# Changing a minibinder against a putative addiction module antidote protein

The target was a putative addiction module antidote protein from Alphaproteobacteria.

Target sequence: MNEEPTTPASPEGFTSGETIASFLDEAFRTQDVGKIARALCEVVHTKGMSAIAEQTGLTRERLETSLSEDGCGDLSFPEVVAIVRALGVRLSFEKFGA

Starting binder: SPASIILKVIPEEAAGGKSVEELLAEVPVENEFERKMKRDNLRLVRRYMNEPADKSKFRGALKEIREINAKEIELSIAYRRAAAQ

A model of the two together, with the target as the first chain:
């Protein structure tokens, strides 16, 4: 019953599709490519850049560049679809903002 | 009031995406003009996800969705004003 500080789960623990989806969805709602690319990059980095590159058919270098602040302007829609699928999530359209 | 089309991220294990008609059933539309307009726009936005040969930039796709939502609002307001005359 005594309090022992519960060690919080690692903040980099993108261990479930639900956690990954919530994190990315927050970024996607901003509709800002830079913020979206940054969020994608964070999850990709946690999962392993080389592994995600392999799953998407991109080189590691291309994946890094496409998600960088300077290169995200050239990020294509098919690339976003491939990346989110490799992360165990998917895109969907909903009828409403709030 | 009309709802905006938004792009969401969901878990892969979530049930398959809703059909255009299922999404429309969840949207309170006030007339057939607005329903047809929203149906057409949902179909258009879904094409962005299903065009495997299209190399459109993600930034451009987001801008186009925003423009579609803005035009829906504008046209809905104009239609309702004309119908009230």
């Amino acid at each position: 019953m005594n309090e022992e500080p519960t060690t919080p789960a690692s903040p980099e623990g993108f261990t479930s599709g639900e956690t990954i989806a919530s994190f990315l969805d927050e970024a996607f709602r901003t509709q800002d490519v830079g913020k979206i690319a940054r969020a994608l990059c964070e999850v990709v980095h946690t999962k392993g850049m080389s592994a995600i590159a392999e799953q998407t058919g991109l080189t590691r270098e291309r994946l890094e560049t496409s998600l960088s602040e300077d290169g995200c302007g050239d990020l294509s829609f098919p690339e976003v679809v491939a990346i989110v699928r490799a992360l165990g999530v998917r895109l969907s359209f909903e009828k409403f903002g709030a | 009031s009309p709802a905006s089309i938004i792009l969401k991220v969901i878990p892969e294990e979530a049930a398959g995406g809703k059909s255009v008609e299922e999404l429309l059933a969840e949207v309170p539309v006030e007339n057939e003009f607005e329903r047809k307009m929203k149906r057409d726009n949902l179909r258009l936005v879904r094409r962005y996800m299903n065009e495997p040969a299209d190399k459109s930039k993600f930034r451009g796709a987001l801008k186009e969705i925003r423009e579609i939502n803005a035009k829906e609002i504008e046209l809905s307001i104009a239609y309702r004003r004309a119908a009230a005359q």

All structures and outcomes here were computed predictions; none was measured.

## Trial 1: Val9 to Lys, Glu26 to Gln

With binder Val9 changed to Lys and Glu26 to Gln, predicted binding was far weaker than in the starting design, which remained the current lead. Val9, on the binder's strand, had nestled against target Ala21, Leu24, Asp25, Phe28 and Val89, while Glu26 in helix 1 had no lasting contact. The variant could not be placed reliably. Putting a charge in that largely hydrophobic pocket was the likelier cause, though neither change was tested alone.

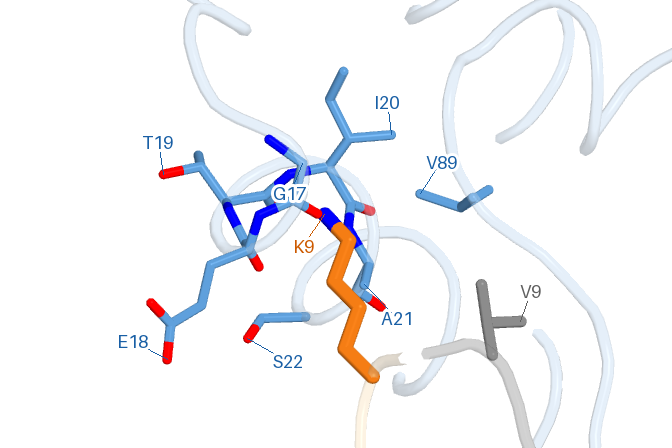
Val9 to Lys laid onto the earlier pose, with the old side chain gray, the new one orange, and target residues including Ala21 and Val89 blue. Here and below, any dashes link polar atoms that lie close in one sampled model; the description keeps to bonds found in a majority of the models.

## Trial 2: Phe58 to Leu, Leu62 to His

Changing Phe58 to Leu and Leu62 to His matched the current lead in the prediction and was not kept. In helix 3, Phe58 had rested against target Phe28, Val33, Ile36, Leu75, Phe77 and Val80, and Leu62 against target Gln31. The binder shifted, bringing Leu58 to target Pro78 while His62 grazed target Glu79. New contacts elsewhere may have offset the losses.

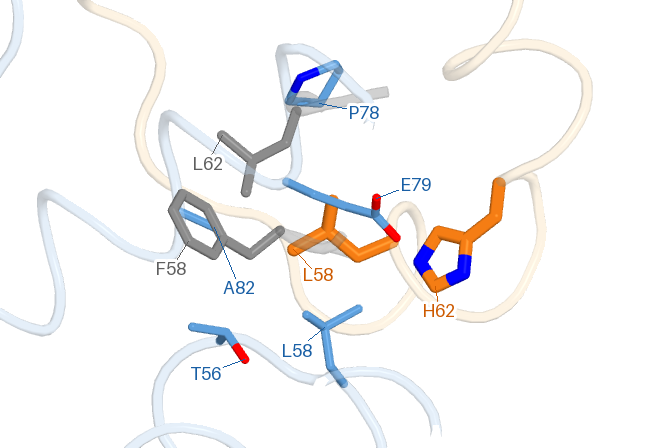
Phe58 to Leu and Leu62 to His near target Pro78 and Glu79, with the old binder laid onto the new pose.

## Trial 3: Asp54 to Phe

Changing Asp54 to Phe left modelled stability about the same and was set aside. This loop residue had only brushed target Pro78, and the new ring found no steady partner to bury itself against.

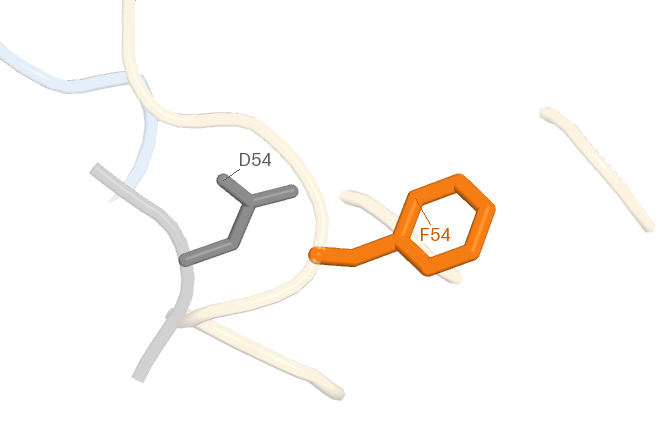
Asp54 to Phe, with no target residue near enough to draw.

## Trial 4: Val9 to Ile

In the Val9 to Ile variant, predicted binding was about as strong as in the current lead, so Val stayed. Ile kept the same pocket contacts and added target Leu91, while binder Glu12 lost a hydrogen bond to target Arg90. The pocket apparently accepted an extra carbon without rewarding it.

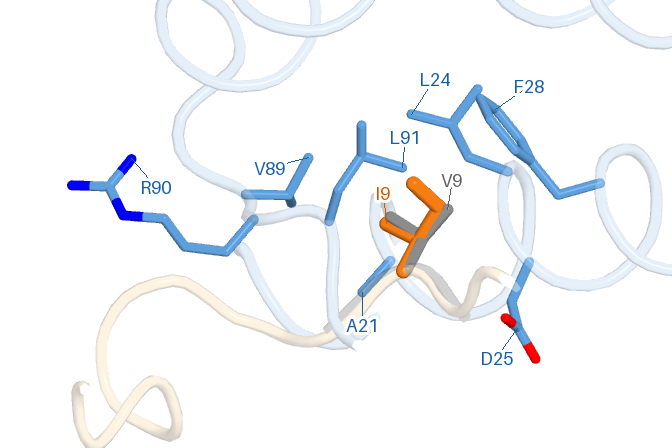
Val9 to Ile among target Ala21, Leu24, Phe28, Val89 and Leu91.

## Trial 5: Tyr48 to Trp, Phe58 to Tyr

Together, Tyr48 to Trp and Phe58 to Tyr were predicted to underperform the current lead and were dropped. Trp48 in helix 2 still met target Phe77, but Tyr58 lost the hydrophobic cluster and the backbone hydrogen bond to target Leu75. Its hydroxyl may have been hard to bury, although the bulkier Trp could also have contributed.

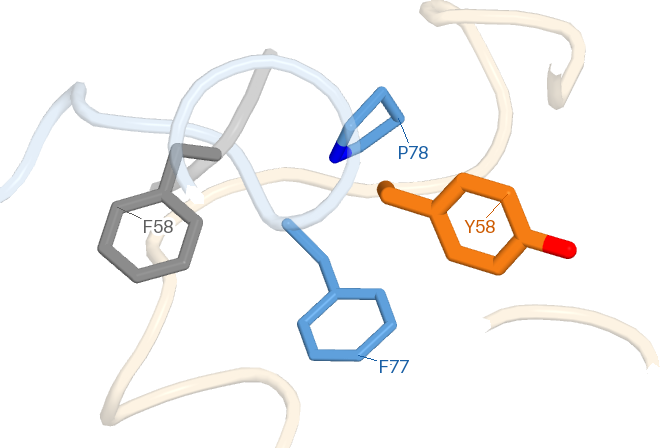
Phe58 to Tyr near target Phe77 and Pro78, with the old binder laid onto the new pose.

## Trial 6: Glu13 to Arg, Glu51 to Asn

Changing Glu13 to Arg and Glu51 to Asn stabilized the modelled complex, and this variant became the current lead. Glu13 had grazed the like-charged target Glu18, whereas Arg13 formed a salt bridge with it. In another loop, Asn51 came just within reach of target Pro78. Binder Glu12 also gained a salt bridge to target Arg90. Better charge pairing plausibly helped, but the two changes were not separated.

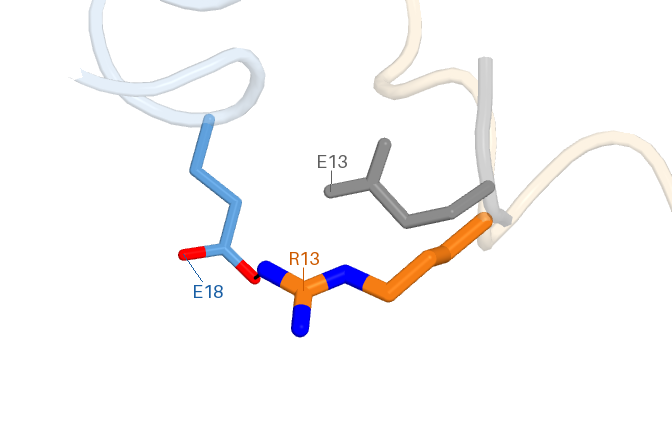
Glu13 to Arg beside target Glu18.

## Trial 7: Leu23 to Asn

In the Leu23 to Asn variant, predicted binding was stronger than in the current lead, and the change was kept. Leu23 in helix 1 had no steady target partner, but Asn23 lay against target Ser92, a suitably polar neighbour. Binder Lys18 and Val20 also gained contacts with target Arg90 and Leu91 respectively, suggesting that this region settled closer to the target's strand.

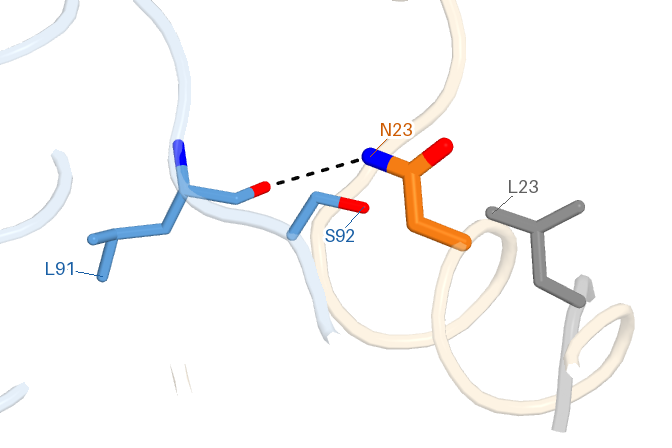
Leu23 to Asn near target Leu91 and Ser92, with the old binder laid onto the new pose.

## Trial 8: Val9 to Trp

Val9 to Trp fell far short of the current lead in the prediction and was discarded. Trp reached target Val84, Arg90 and Leu91 but gave up target Ala21 and Leu24, and binder Asn23 lost target Ser92. The ring was probably too bulky for a pocket that suited Val and Ile.

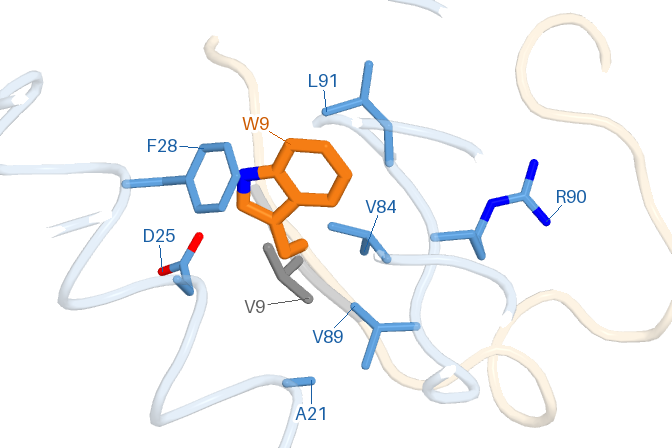
Val9 to Trp among target Ala21, Phe28, Val84, Val89 and Leu91.

## Trial 9: Pro2 to Glu, Pro11 to Phe

Changing Pro2 to Glu and Pro11 to Phe greatly destabilized the modelled complex, so neither was kept. Pro2, near the binder's N-terminus, had only skimmed target Ala98, while Pro11 ended the strand against target Glu18 and Ala21. No dependable pose emerged. Losing the compact, rigid Pro11 may have mattered more, but the contacts could not settle this.

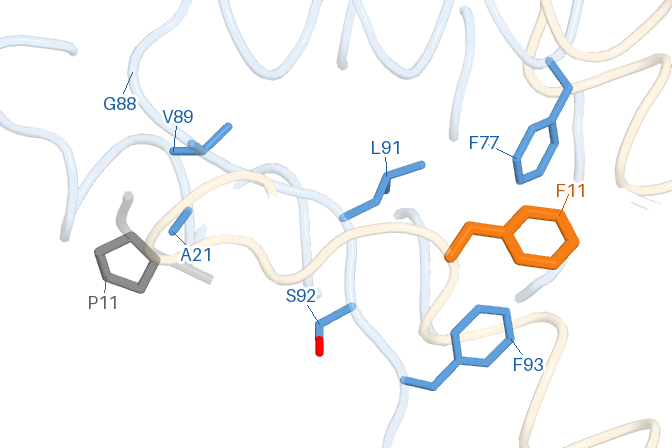
Pro11 to Phe laid onto the earlier pose, with target residues including Ala21, Gly88 and Val89.

## Trial 10: Ile5 to His, Glu12 to Tyr

With Ile5 changed to His and Glu12 to Tyr, predicted binding was far weaker, and the current lead stood. On the strand, Ile5 had touched target Phe93, and in the following loop Glu12 had paired with target Arg90. The variant had no trustworthy placement, leaving it unclear whether the hydrophobic side chain or the charged one was missed more.

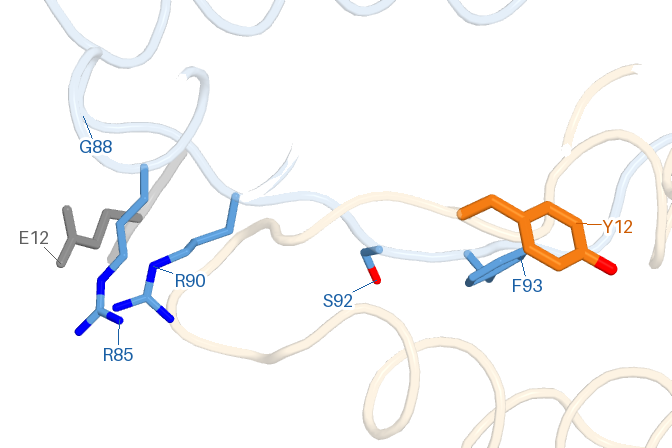
Glu12 to Tyr laid onto the earlier pose, with target residues including Arg85, Gly88 and Arg90.

## Trial 11: Ile10 to Met, Ser56 to Asn

Ile10 to Met with Ser56 to Asn was predicted to match the current lead and was not adopted. Met10 kept the strand's backbone hydrogen bond to target Arg90, which needs no particular side chain, and still touched target Ser92. Asn56 lost its loop's backbone bond to target Phe77 at no evident net cost.

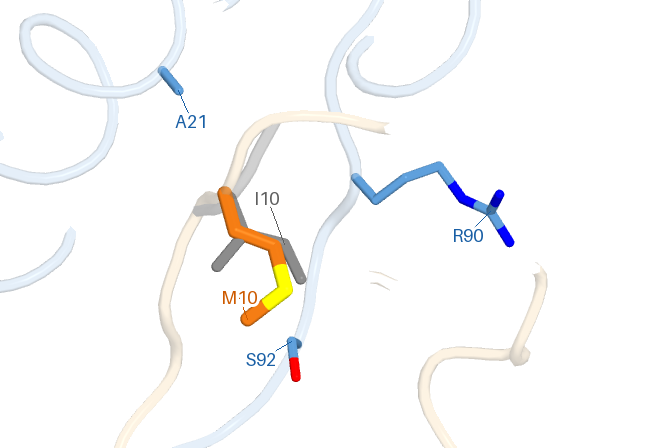
Ile10 to Met near target Ala21, Arg90 and Ser92.

## Trial 12: Glu34 to Asp

Changing Glu34 to Asp left computed stability essentially unchanged, so Glu stayed. Both acids reached from helix 2 to form a salt bridge with target Lys95, suggesting that their length mattered little.

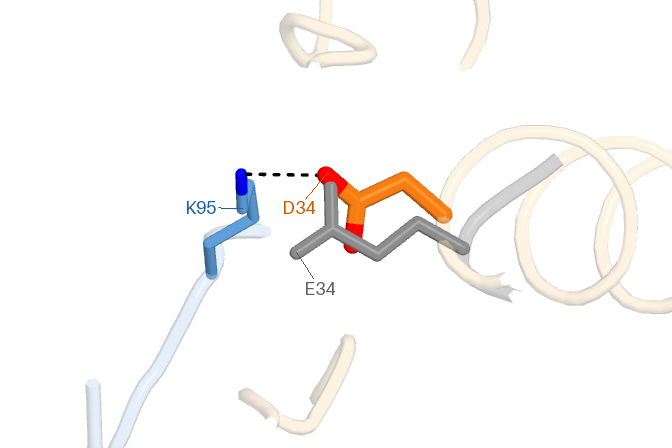
Glu34 to Asp beside target Lys95.

## Trial 13: Ile5 to Lys

In the Ile5 to Lys variant, predicted binding was far weaker than in the current lead, and the change was dropped. Instead of meeting target Phe93, the side chain lay against the like-charged target Arg29. Binder Ser4 and Ile6 also lost their hold on target Phe96. Trading hydrophobic contact for repulsion probably loosened this end of the strand; the loss of Ile5 may have mattered in trial 10 too.

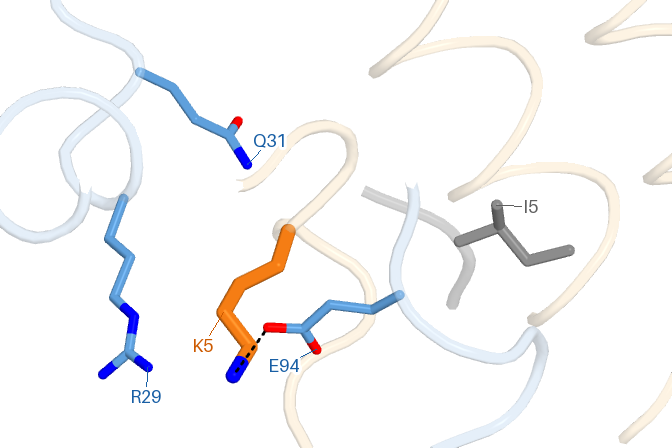
Ile5 to Lys near target Arg29, Gln31 and Glu94, with the old binder laid onto the new pose.

## Trial 14: Glu12 to Arg, Pro28 to Thr

Glu12 to Arg with Pro28 to Thr came out level with the current lead in the prediction and was not kept. Arg12 lost the salt bridge to target Arg90 but hydrogen-bonded to the backbone of target Arg85 despite their like charges, perhaps in compensation. Thr28 preserved its loop's backbone hydrogen bond to target Lys95.

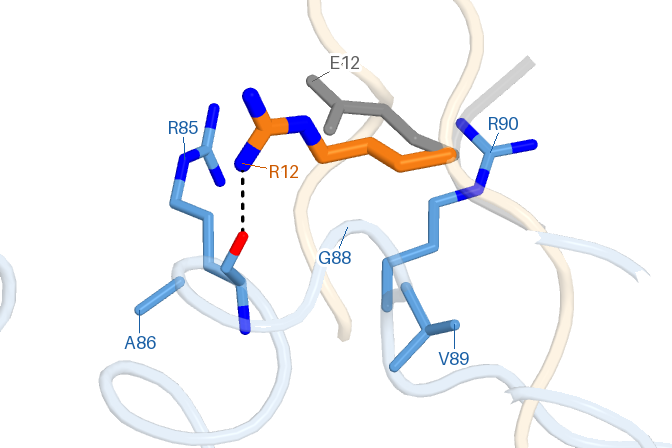
Glu12 to Arg near target Arg85, Gly88, Val89 and Arg90.

## Trial 15: Ala61 to Met, Leu62 to Phe

Changing Ala61 to Met and Leu62 to Phe made little difference to modelled stability, and the current lead stood. In helix 3, Met61 still met target Phe77, while Phe62 kept target Val33 and added target Gln31 and Ile36. Contacts lost elsewhere, including binder Met49 with target Val81, may have cancelled any benefit.

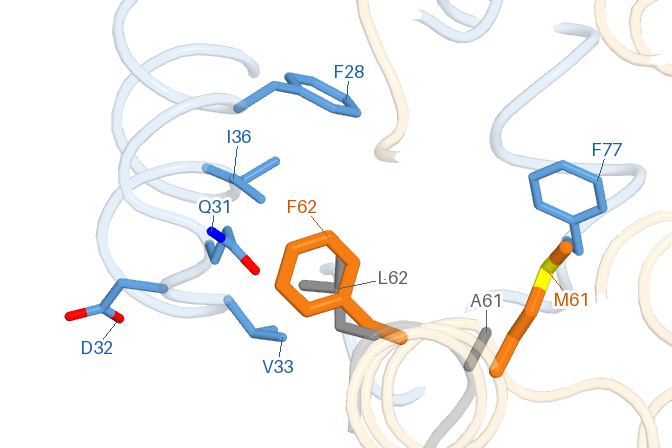
Ala61 to Met and Leu62 to Phe near target Gln31, Val33, Ile36 and Phe77.

## Trial 16: Lys8 to Arg, Glu12 to Gln

With Lys8 changed to Arg and Glu12 to Gln, predicted binding was about as strong as before, and neither was adopted. On the strand, Arg8 kept the salt bridge to target Glu94 and added one to target Asp25, but approached the positive target Arg29. Neutral Gln12 lost the bridge to target Arg90. These effects may have balanced.

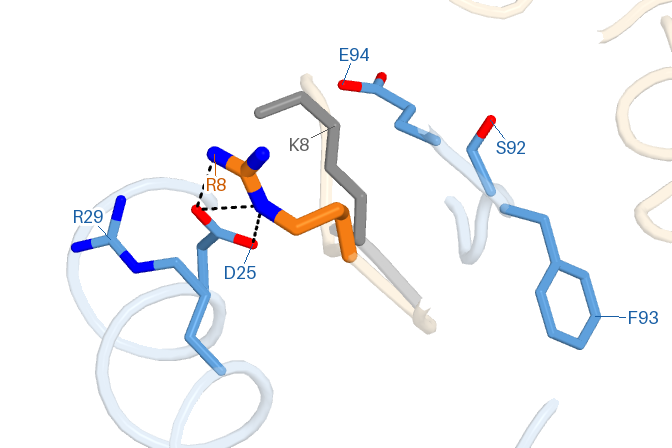
Lys8 to Arg near target Asp25, Arg29 and Glu94.

## Trial 17: Glu30 to Lys

Glu30 to Lys was predicted to underperform the current lead and was rejected. Glu30, in a loop, had formed a salt bridge with target Lys95, whereas Lys30 held no steady contact. Reversing the charge probably removed a useful attraction. Binder Arg13 also lost its bridge to target Glu18.

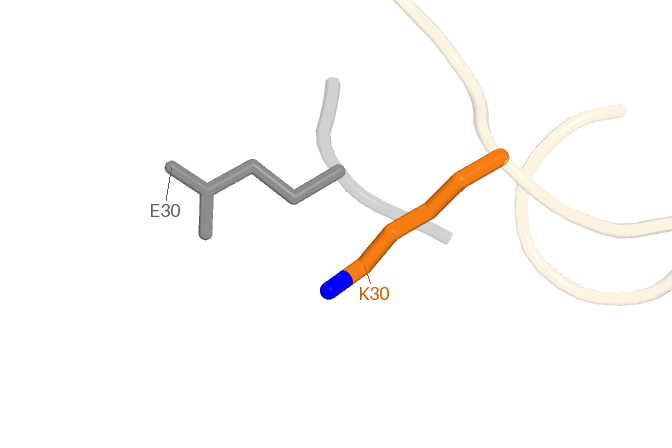
Glu30 to Lys, with the old binder laid onto the new pose and no target residue near enough to draw.

## Trial 18: Ile6 to Asn, Lys57 to Leu

Changing Ile6 to Asn and Lys57 to Leu stabilized the modelled complex, and both were kept. On the strand, Asn6 retained the contacts with target Glu94 and Phe96 and added a hydrogen bond to target Gln31, which an Ile side chain cannot make. Loop residue Lys57 had leaned on target Asp74, while Leu57 only skimmed that region. The new hydrogen bond offered a plausible explanation, but neither change was isolated.

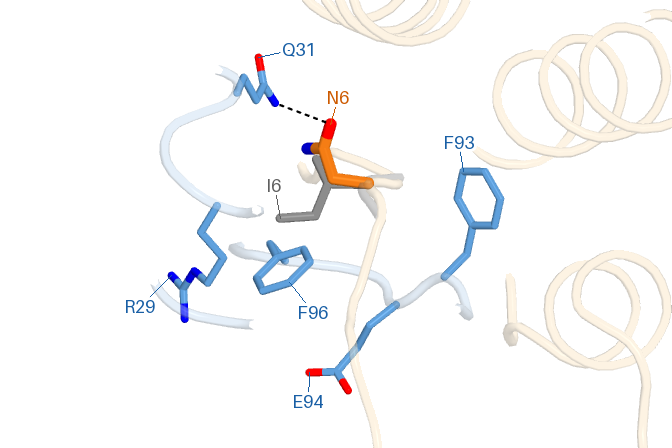
Ile6 to Asn near target Gln31, Glu94 and Phe96.

## What this target wants from a binder

The best design came from trial 18 and was predicted to bind far better than the start. It carried Ile6 to Asn, Glu13 to Arg, Leu23 to Asn, Glu51 to Asn and Lys57 to Leu.

Final binder: SPASINLKVIPERAAGGKSVEENLAEVPVENEFERKMKRDNLRLVRRYMNNPADKSLFRGALKEIREINAKEIELSIAYRRAAAQ

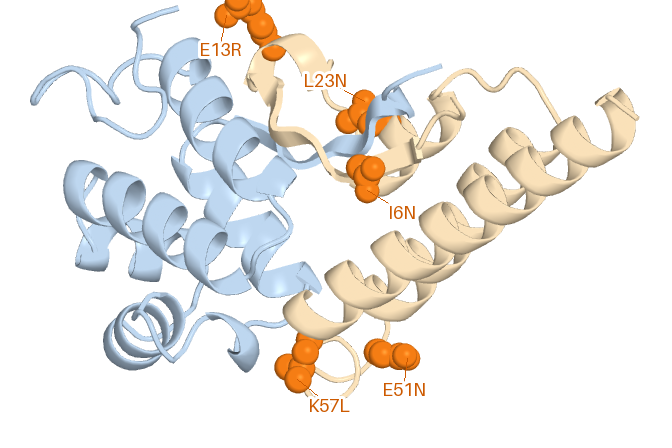
The final complex, with the target pale blue, the binder pale orange and the changed side chains as orange spheres.

The predictions favored a binder strand paired, through the backbones of positions 4, 6, 8 and 10, with the target strand spanning Arg90 to Phe96. They favored hydrophobic Ile at position 5, against target Phe93, and a modest aliphatic side chain, Val or Ile, at position 9. Binder Tyr48, Met49 and Phe58 covered the hydrophobic patch around target Phe77, although a shifted pose without Phe58 fared similarly.

Around this core, the favored design offered complementary polar groups: Arg13 for target Glu18, acids at 30 and 34 for target Lys95, Asn23 for target Ser92 and Asn6 for target Gln31. Of the retained changes, only Leu23 to Asn was tested alone.

The predictions argued against Lys at binder positions 5 and 30 and Trp at 9. With less certainty, because they came in pairs, they also disfavored Lys9, Phe11, His5 and Tyr58. Simply adding hydrophobic bulk at 54, 61 and 62 brought no predicted gain.